# Designing an antibody Fv against a GntR repressor

The target is the probable D-xylose utilization operon transcriptional repressor (gntR) of Paenarthrobacter nicotinovorans. Its site is a mostly helical surface where glutamates and arginines lie alongside small hydrophobic residues.

Target sequence: MDATSKRLTRTTVASQVRDFIVMEIAQGRLPLGAPVREMEIAAQLGTSQTPVREAFRELAALGLLESRIHVGTRVRQLAEKDLVEAVPIRSALEGIAGRLAANNYHKHAEEVRGSFEAMKEVAEGGDRRVFAAASTTFHRSVVRAAENASLLRAWNALGIEVMTILAMASSDIPLDDAAESHRPIVDALEAGDPELAEHALTHHVAAYLPATAHSNGGVDAAVQAS

Starting Fv: VH: EVQLVESGGGLVQPGGSLKLSCAASGFTFSGYAMNWVRQAPGKGLEWVARIRSKANSYATYYADSVKDRFTISRDDSKNTAYLQMNNLKTEDTAVYYCARNPYKYLSHFDYWGQGTLVTVSS VL: QTVVTQEPSLTVSPGGTVTLTCGSSTGAVTDSYYPNWVQQKPGQAPRGLIGSTYNKHSGTPARFSGSLLGGKAALTLSGVQPEDEAEYYCLLYYGGAWVFGGGTKLTVL

Co-folded model of the target and the binder:
């Protein structure tokens, strides 16, 4: 019997380790720049070092962890520059996702609607990190509705949870307004309108850029302000 | 210290009505969504109803099994949530708990009361 | 009608590892359903353990962890203790409403 086929749960364990670390970073329990040790994570999660090492490799490829020979592994020190670089890519991917999801929405409506309701509920708590996690969950539900595994993989590779935390930290938008700004996305998907959905997602994601990074000649600067 | 105390349970005949109360203390009640969860004798937990904060216009949600018969409400000035139960049936016999969702996550029924027993029998 | 499904019972030796699962009749369980885990010991009120898939309630022992596994939510107990013998409920969020699973009775032998 092939050891890798018998280790299906270990492949799943590596995904669990990855998701755990991403959430620890997003919630601030694992600070930016902090060292991350394989043995400590393995002990904390009750697993061997092999799936942890796999998760570390994946997170390093995603740009969330960095490793240096003889220094070790730590959470990368992410900054506004990382938003400026990532947001246009995220906007393009989510625009495509919206277009595809509009044709599949009926199969995913409960999930997308539910995650939108979750954002509105979390907004009343006033915790920006919790809201950023709920916002990321909503966007992921839309990307899942595109029914394109390659797109979902590419989107997940952007470290969306951490980037959303950075955007929320640099914004004073009231959380109830931030939640409500997602309604045009839901409305476009419910209408089954691929072009409207693509536009809604592209514009929404572009609003994560700082105002100084936007062109001054268009609507995008006004969207940033809200 | 966070505390939730249910009251108003008792014996009632089928078709009757009963109003439960959940008195809250130790936190800013007006900022939290409140839930009712029931447990029939020897059975599992069943979510019954939820009421959101004033900031969300006190929006309400109900399990299908109780829709149109039960009404959840709250009085923020009294730090109290209520469950008005009408047209009671024998299958409504249960311990009724109130539980809070924290601000932090849509995730924790972090504090529960000790429950109040409702018995519906003829 | 939405049904949340859990194993009716599981048995584990002290010090062992066990994983409880939580499935949805509507399809794969994702983070959009905000999986929660609640513990109830005999004669006691329930208490929250984990919410939003991974997030531990204050006071939840380190041996408990939450995850998504094979299209289901999962609660893993590593290094199980005798006091972990209890009934464990999963609940899932469906746009403002919650649905409980039937519960898993965990026996520690």
């Amino acid at each position: 019997m092939d050891a890798t086929s018998k280790r299906l749960t270990r492949t799943t364990v590596a995904s669990q380790v990855r998701d755990f670390i991403v959430m620890e970073i997003a919630q601030g329990r694992l600070p930016l720049g902090a060292p991350v040790r394989e043995m400590e994570i393995a002990a904390q999660l009750g697993t061997s070092q092999t799936p942890v090492r796999e998760a570390f490799r994946e997170l390093a490829a995603l740009g969330l962890l960095e490793s240096r020979i003889h220094v070790g592994t730590r959470v990368r020190q992410l900054a506004e520059k990382d938003l400026v670089e990532a947001v246009p890519i995220r906007s393009a991917l989510e625009g495509i996702a919206g277009r595809l999801a509009a044709n599949n929405y009926h199969k995913h409506a409960e999930e997308v609607r539910g995650s939108f309701e979750a954002m509105k509920e979390v907004a009343e708590g006033g915790d920006r990190r919790v809201f950023a996690a709920a916002s990321t969950t909503f966007h992921r539900s839309v990307v899942r509705a595109a029914e394109n595994a390659s797109l979902l993989r590419a989107w997940n590779a952007l470290g969306i949870e951490v980037m959303t935390i950075l955007a929320m930290a640099s914004s004073d938008i009231p959380l109830d307004d931030a939640a409500e700004s997602h309604r045009p996305i839901v409305d476009a998907l419910e209408a089954g309108d691929p072009e409207l959905a693509e536009h809604a997602l592209t514009h929404h994601v572009a609003a994560y850029l700082p105002a100084t990074a936007h062109s001054n000649g268009g609507v995008d600067a006004a969207v940033q302000a809200s | 210290e966070v505390q939730l105390v249910e009251s108003g349970g008792g014996l009632v005949q089928p078709g009757g009505s009963l109003k439960l109360s959940c008195a809250a203390s130790g936190f800013t009640f007006s900022g939290y969504a409140m839930n009712w969860v029931r447990q029939a004798p020897g059975k599992g937990l069943e979510w019954v109803a939820r009421i959101r904060s004033k900031a969300n216009s006190y929006a309400t949600y109900y399990a299908d099994s109780v829709k149109d018969r039960f009404t959840i409400s709250r009085d923020d000035s009294k730090n109290t949530a209520y469950l008005q139960m009408n047209n009671l049936k024998t299958e409504d016999t249960a311990v009724y708990y109130c539980a809070r969702n924290p601000y932090k996550y849509l995730s924790h029924f972090d504090y529960w009361g000790q429950g109040t027993l409702v018995t519906v029998s003829s | 009608q939405t049904v949340v499904t859990q194993e009716p019972s599981l048995t584990v030796s002290p010090g062992g590892t066990v994983t409880l699962t939580c499935g949805s009749s509507t399809g794969a369980v994702t983070d959009s359903y905000y999986p929660n885990w609640v513990q109830q010991k005999p004669g006691q009120a329930p208490r929250g353990l984990i919410g939003s898939t991974y997030n531990k309630h204050s006071g939840t022992p380190a041996r408990f962890s939450g995850s998504l596994l094979g299209g289901k939510a999962a609660l893993t107990l590593s290094g199980v203790q005798p006091e972990d013998e209890a009934e464990y409920y999963c609940l899932l969020y469906y746009g403002g409403a919650w649905v409980f699973g039937g519960g898993t009775k965990l026996t520690v032998l």

All structures and binding outcomes here are computed predictions, not measurements. Binder residues are marked VH or VL and numbered sequentially along each chain; unmarked residues belong to the target.

## CDR-H3 and the neighbouring VL loops

Problem 1. This round pairs VH N101V with VL S52D. VH Asn101 grazes Glu121, and VL Ser52 has no lasting contact. Is the target predicted to be held more firmly than by the starting design?

Solution. No, far less firmly, so the start remains the current lead. No reliable pose emerges, and the sparse original contacts do not explain the loss.

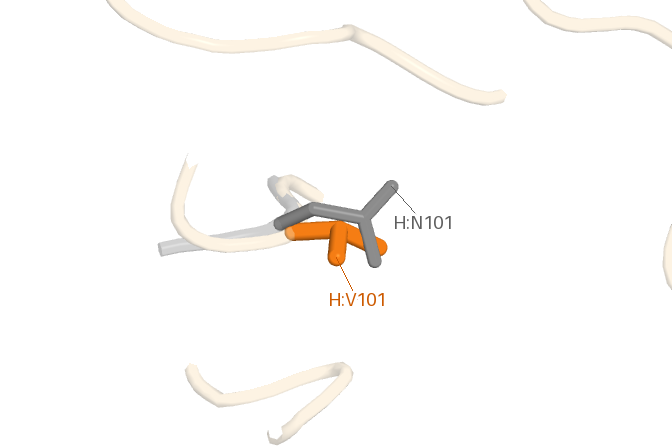
VH N101V, with the old binder overlaid on the new pose, shows the old side chain in gray and the new in orange, with no target residue (blue elsewhere) near enough to draw. Each close-up shows one of several predicted models, with close polar atoms joined by dashes; some don't hold up in repeat predictions, and the text doesn't count them.

Problem 2. VH Tyr103 rests against Glu124 and Gly125, while VL Tyr93 lies on Ala118 and hydrogen-bonds to Glu121. Is predicted binding lower or higher after VH Y103L and VL Y93R?

Solution. Much lower, and both are discarded. The Fv cannot be placed with confidence. Arginine might seem suited to a glutamate, but one or both tyrosines probably supply a fit that the replacements lack.

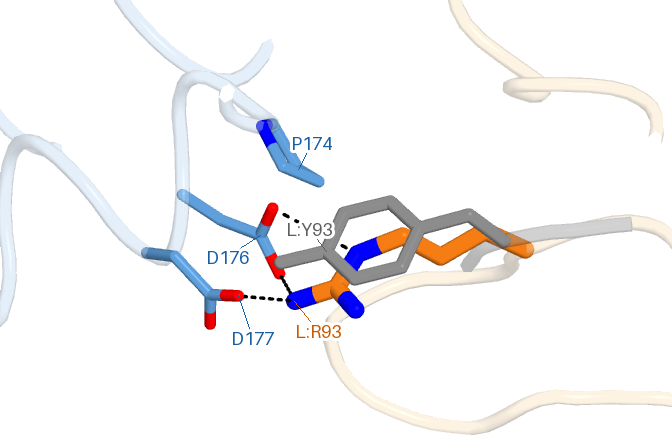
VL Y93R is overlaid on the new pose near Pro174, Asp176 and Asp177.

Problem 3. VH Asn101 skims Glu121, and VL Asn55 brushes Met23 and Arg29. What binding outcome is expected from VH N101R with VL N55D?

Solution. Likely improved, making this the current lead. VH Arg101 packs against Glu121, while VL Asp55 only grazes Met23. Positive charge may suit this acidic patch, though neither mutation is tested alone. The gain comes despite VH Arg52 losing its Glu117 salt bridge and VH Tyr103 and VH Tyr105 losing some packing.

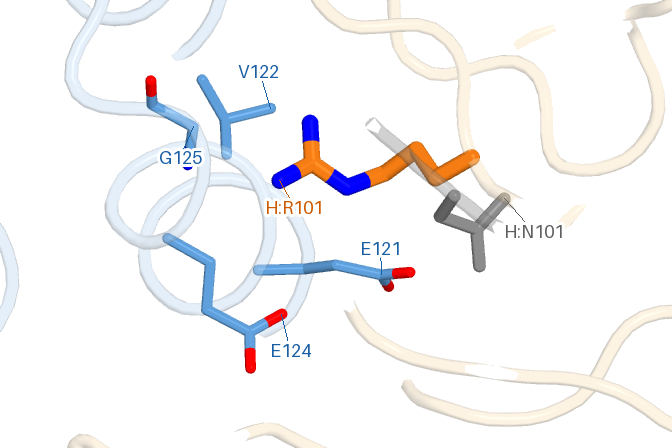
VH N101R appears with Glu121, Val122, Glu124 and Gly125.

## CDR-L1 and other polar contacts

Problem 4. VL Thr30 and VL Ser32 hydrogen-bond to Glu111 and Arg144, and VL Tyr33 leans on Glu111. Do VL T30Y, VL S32K and VL Y33N give a firmer modelled grip than the current lead?

Solution. No, a far weaker one, and the lead stands. There is no dependable pose. Short hydroxyl side chains probably fit this polar network where bulky ones cannot, although losing the VL Tyr33 ring may also matter.

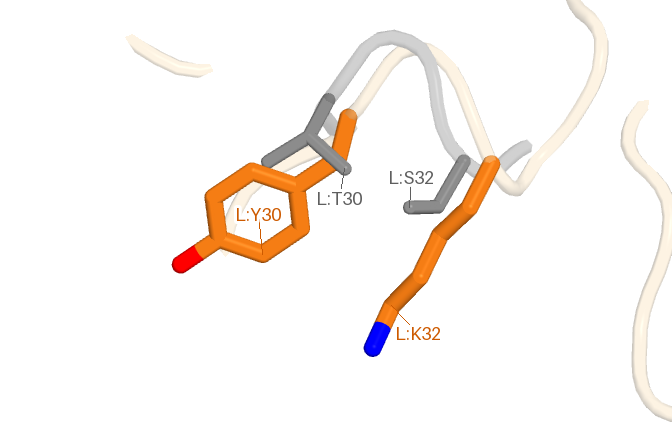
VL S32K and VL T30Y are overlaid on the new pose, with no target residue close enough to draw.

Problem 5. VH Ser53 hydrogen-bonds to Glu124 through backbone and side chain, VL Ser32 bonds to Glu111 and Arg144, and VL Gly96 just reaches Glu117. Does computed binding fall or rise with VH S53R, VL S32Y and VL G96N?

Solution. It falls sharply, and none is kept. The pose is uncertain. Enlarging either serine could disrupt close hydrogen bonds, and replacing glycine could strain its loop; this round cannot separate the effects.

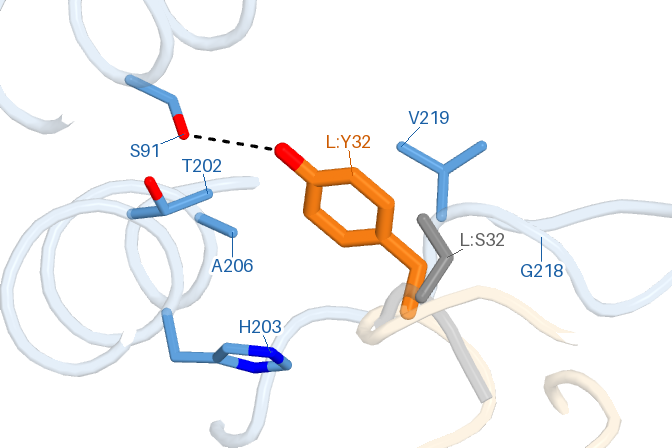
VL S32Y is overlaid on the new pose near Ser91, Thr202, His203 and Ala206.

## CDR-H3 and the surroundings of Val122

Problem 6. VH Leu106 sits against Ala118, Glu121 and Val122, and VH Arg101 against Glu121. VH Tyr105 has no persistent contact, and VL Asp55 grazes Met23. What is expected of binding after VH R101I, VH Y105D, VH L106F and VL D55N?

Solution. Likely improved, and all four enter the current lead. VH Phe106 covers the same residues as the leucine, perhaps more fully with its broad ring. VH Ile101 and VH Asp105 make no steady contact, and the restored VL Asn55 brushes Met23 and Arg29. The credit belongs to the group, but neither charge added in round 3 appears essential.

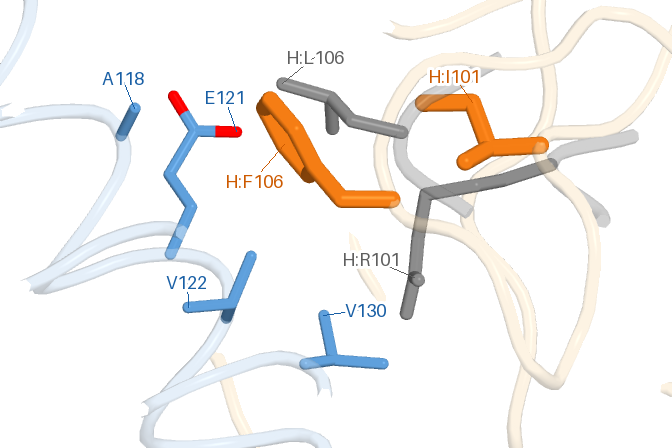
VH L106F and VH R101I are overlaid on the new pose with Ala118, Glu121, Val122 and Val130.

Problem 7. VH I101V, VH S107L and VL S52H all replace residues without stable target contacts. Is the target predicted to be bound more firmly?

Solution. No, about as firmly, so the lead is unchanged. VH Leu107 meets Ala118 and Val122, while VL His52 touches Ala133 and hydrogen-bonds to Thr137. VH Phe106 loses Ala118 and Glu121, possibly cancelling those gains. Tolerance of VH Val101 here casts suspicion on VL S52D in round 1, although the backgrounds differ.

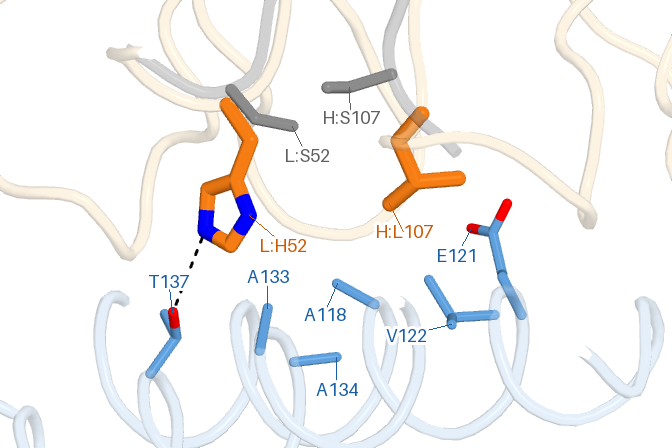
VH S107L and VL S52H appear with Ala118, Val122, Ala133 and Thr137.

Problem 8. Neither VH Ser107 nor VH His108 steadily engages the target. Is modelled binding lower or higher after VH S107L and VH H108Y?

Solution. Neither; it is essentially the same, and the lead stays. VH Leu107 only skims Val122, and VH Tyr108 finds no lasting partner, so the added bulk probably buries little target surface.

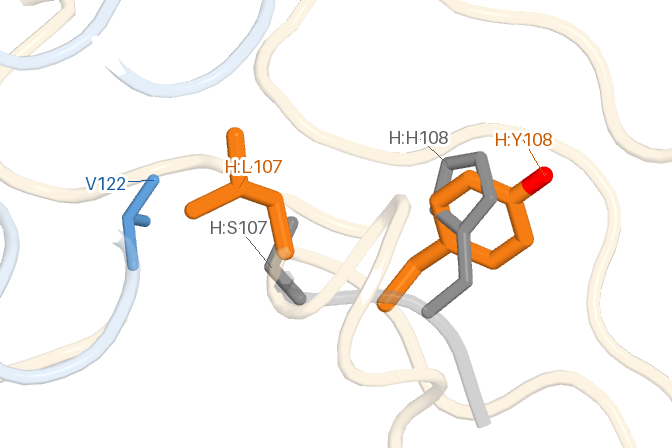
VH S107L and VH H108Y appear with Val122.

Problem 9. VH Ala33 and VH Ile101 lack steady contacts, and VL Asn55 lightly touches Met23 and Arg29. How is binding expected to change with VH A33Y, VH I101V and VL N55D?

Solution. It is likely impaired, and the set is dropped. VH Tyr33 grazes Glu121, while contacts at the other two positions are unchanged. VH Phe106 loses Glu121, and VL Thr26 and VL Ser32 lose hydrogen bonds to Glu110 and Glu111, respectively. The bulky tyrosine is a plausible cause, since the other mutations appear in earlier tolerated sets.

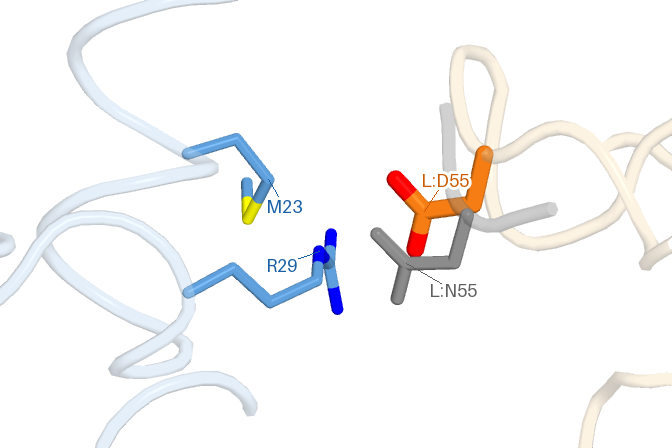
VL N55D appears with Met23 and Arg29.

Problem 10. VH Lys104 brushes Val130, and VH Phe106 covers Ala118, Glu121 and Val122. Do VH K104I and VH F106K tighten the predicted hold?

Solution. No, they loosen it greatly and are not kept. The pose shifts: VH Lys106 has no stable contact, VH Ile104 takes over Ala118 and Val122, and VL Thr26 and VL Tyr33 lose hydrogen bonds to Glu110. The patch seems to prefer a nonpolar partner, and reaching one may pull the Fv out of register.

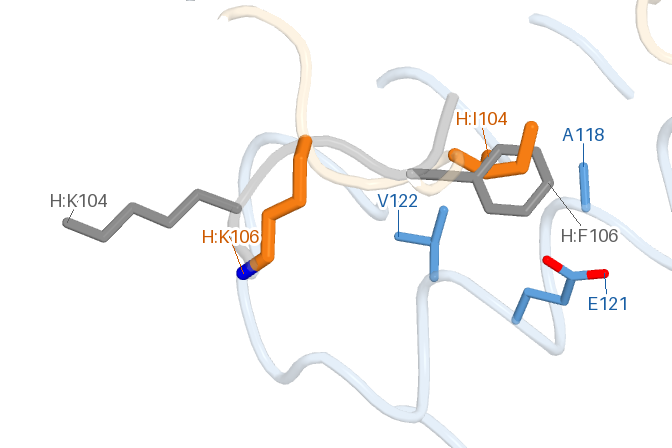
VH K104I and VH F106K are overlaid on the new pose with Ala118, Glu121 and Val122.

Problem 11. VH Ser107 has no regular target partner. Does VH S107L alone lower or raise computed binding?

Solution. Neither appreciably, so the serine stays. VH Leu107 scarcely reaches Glu121. Elsewhere, VH Asp105 gains a salt bridge to Arg29 while VH Arg52 loses one to Glu124, suggesting an even trade.

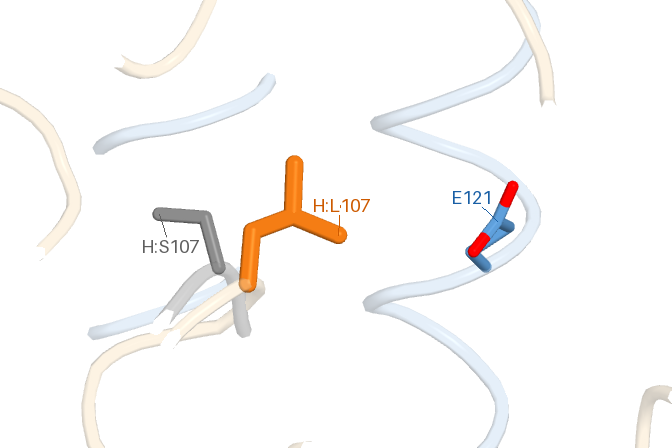
VH S107L appears with Glu121.

Problem 12. VH G31N, VH S107F and VL K56R each replace a residue with no sustained contact. What is the expected binding outcome relative to the current lead?

Solution. Likely improved, and all three are carried forward. VH Phe107 lies against Glu121 and Val122, VH Asn31 grazes Glu124, and VL Arg56 remains unengaged. VH Phe106 gives up its packing on the patch, while VH Tyr103 gains Val122 and a hydrogen bond to Glu121, and VH Arg52 bonds to the Lys120 backbone. A ring at VH 107 may organize this region better than leucine does, but its effect is not isolated.

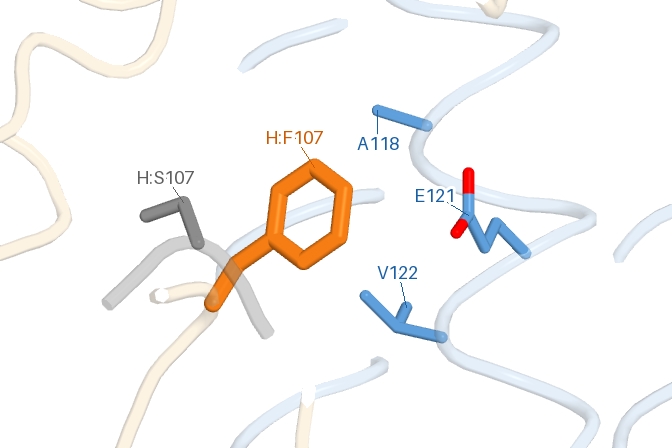
VH S107F appears with Ala118, Glu121 and Val122.

## CDR-H2 and CDR-L2

Problem 13. VH Ser53 hydrogen-bonds to Glu124 through its backbone and hydroxyl. Does VH S53E leave the target more firmly bound in the prediction?

Solution. No, far less firmly, and the serine is retained. VH Glu53 makes no lasting contact, the pose moves, and Glu124 loses its salt bridge to VH Arg52 and hydrogen bond to VH Asn56. Charge repulsion is a likely reason. Size may also matter, as arginine here accompanies the loss in round 5.

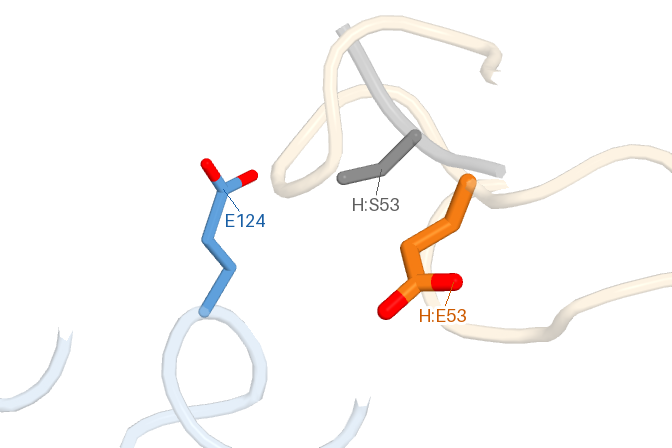
VH S53E appears with Glu124.

Problem 14. VL Asn55 has no steady contact in the current lead. Is predicted binding lower or higher after VL N55Q?

Solution. It is essentially the same, and the lead stands. The longer VL Gln55 hydrogen-bonds to Arg29, while VH Arg52 swaps its Glu124 salt bridge for one to Glu121 and loses its bond to Lys120. These changes may offset each other.

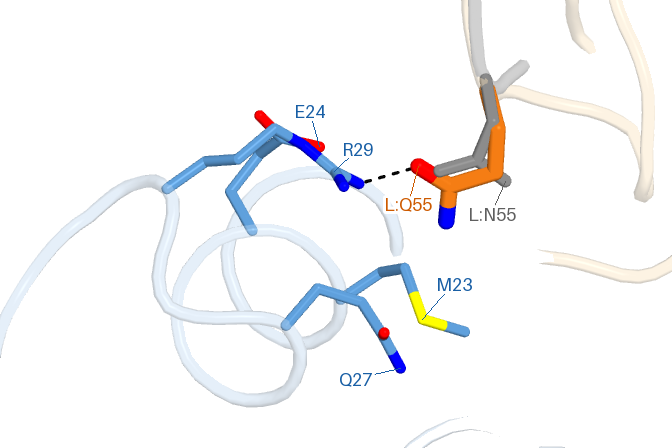
VL N55Q appears with Met23, Glu24, Gln27 and Arg29.

## The whole interface

The best design comes from round 12 and differs from the start by VH G31N, N101I, Y105D, L106F and S107F, plus VL K56R. It is predicted to bind far better than the start, with a confidently modelled interface.

Final Fv: VH: EVQLVESGGGLVQPGGSLKLSCAASGFTFSNYAMNWVRQAPGKGLEWVARIRSKANSYATYYADSVKDRFTISRDDSKNTAYLQMNNLKTEDTAVYYCARIPYKDFFHFDYWGQGTLVTVSS VL: QTVVTQEPSLTVSPGGTVTLTCGSSTGAVTDSYYPNWVQQKPGQAPRGLIGSTYNRHSGTPARFSGSLLGGKAALTLSGVQPEDEAEYYCLLYYGGAWVFGGGTKLTVL

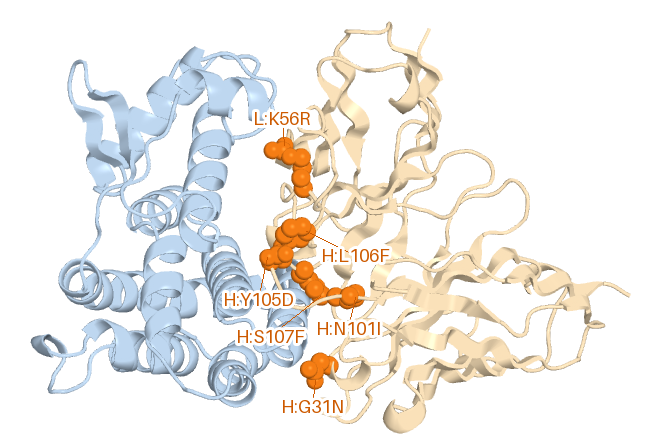
The final complex shows the target in pale blue, the binder in pale orange and side chains that differ from the start as orange spheres.

The predictions favor aromatic packing over Ala118, Glu121 and Val122, shared among VH Tyr103, VH Phe107, VL Tyr34 and VL Tyr93. Around it they favor complementary charges: VH Arg50 with Glu121, VH Arg52 with Glu117 and Glu124, and VL Asp31 with Arg140 and Arg144. Compact polar side chains suit the close hydrogen bonds, with VH Ser53 and VH Asn56 at Glu124, VL Thr30 and VL Ser32 at Glu111, and VL Thr26 joining VL Tyr33 at Glu110.

The predictions most directly disfavor glutamate at VH 53. Combined mutations also argue against bulk at VL 30, VL 32 or VH 33, lysine at VH 106, and replacing the central tyrosines. Leucine at VH 107 and an added peripheral hydrogen bond bring no clear predicted gain, so each new contact is best weighed against those it displaces.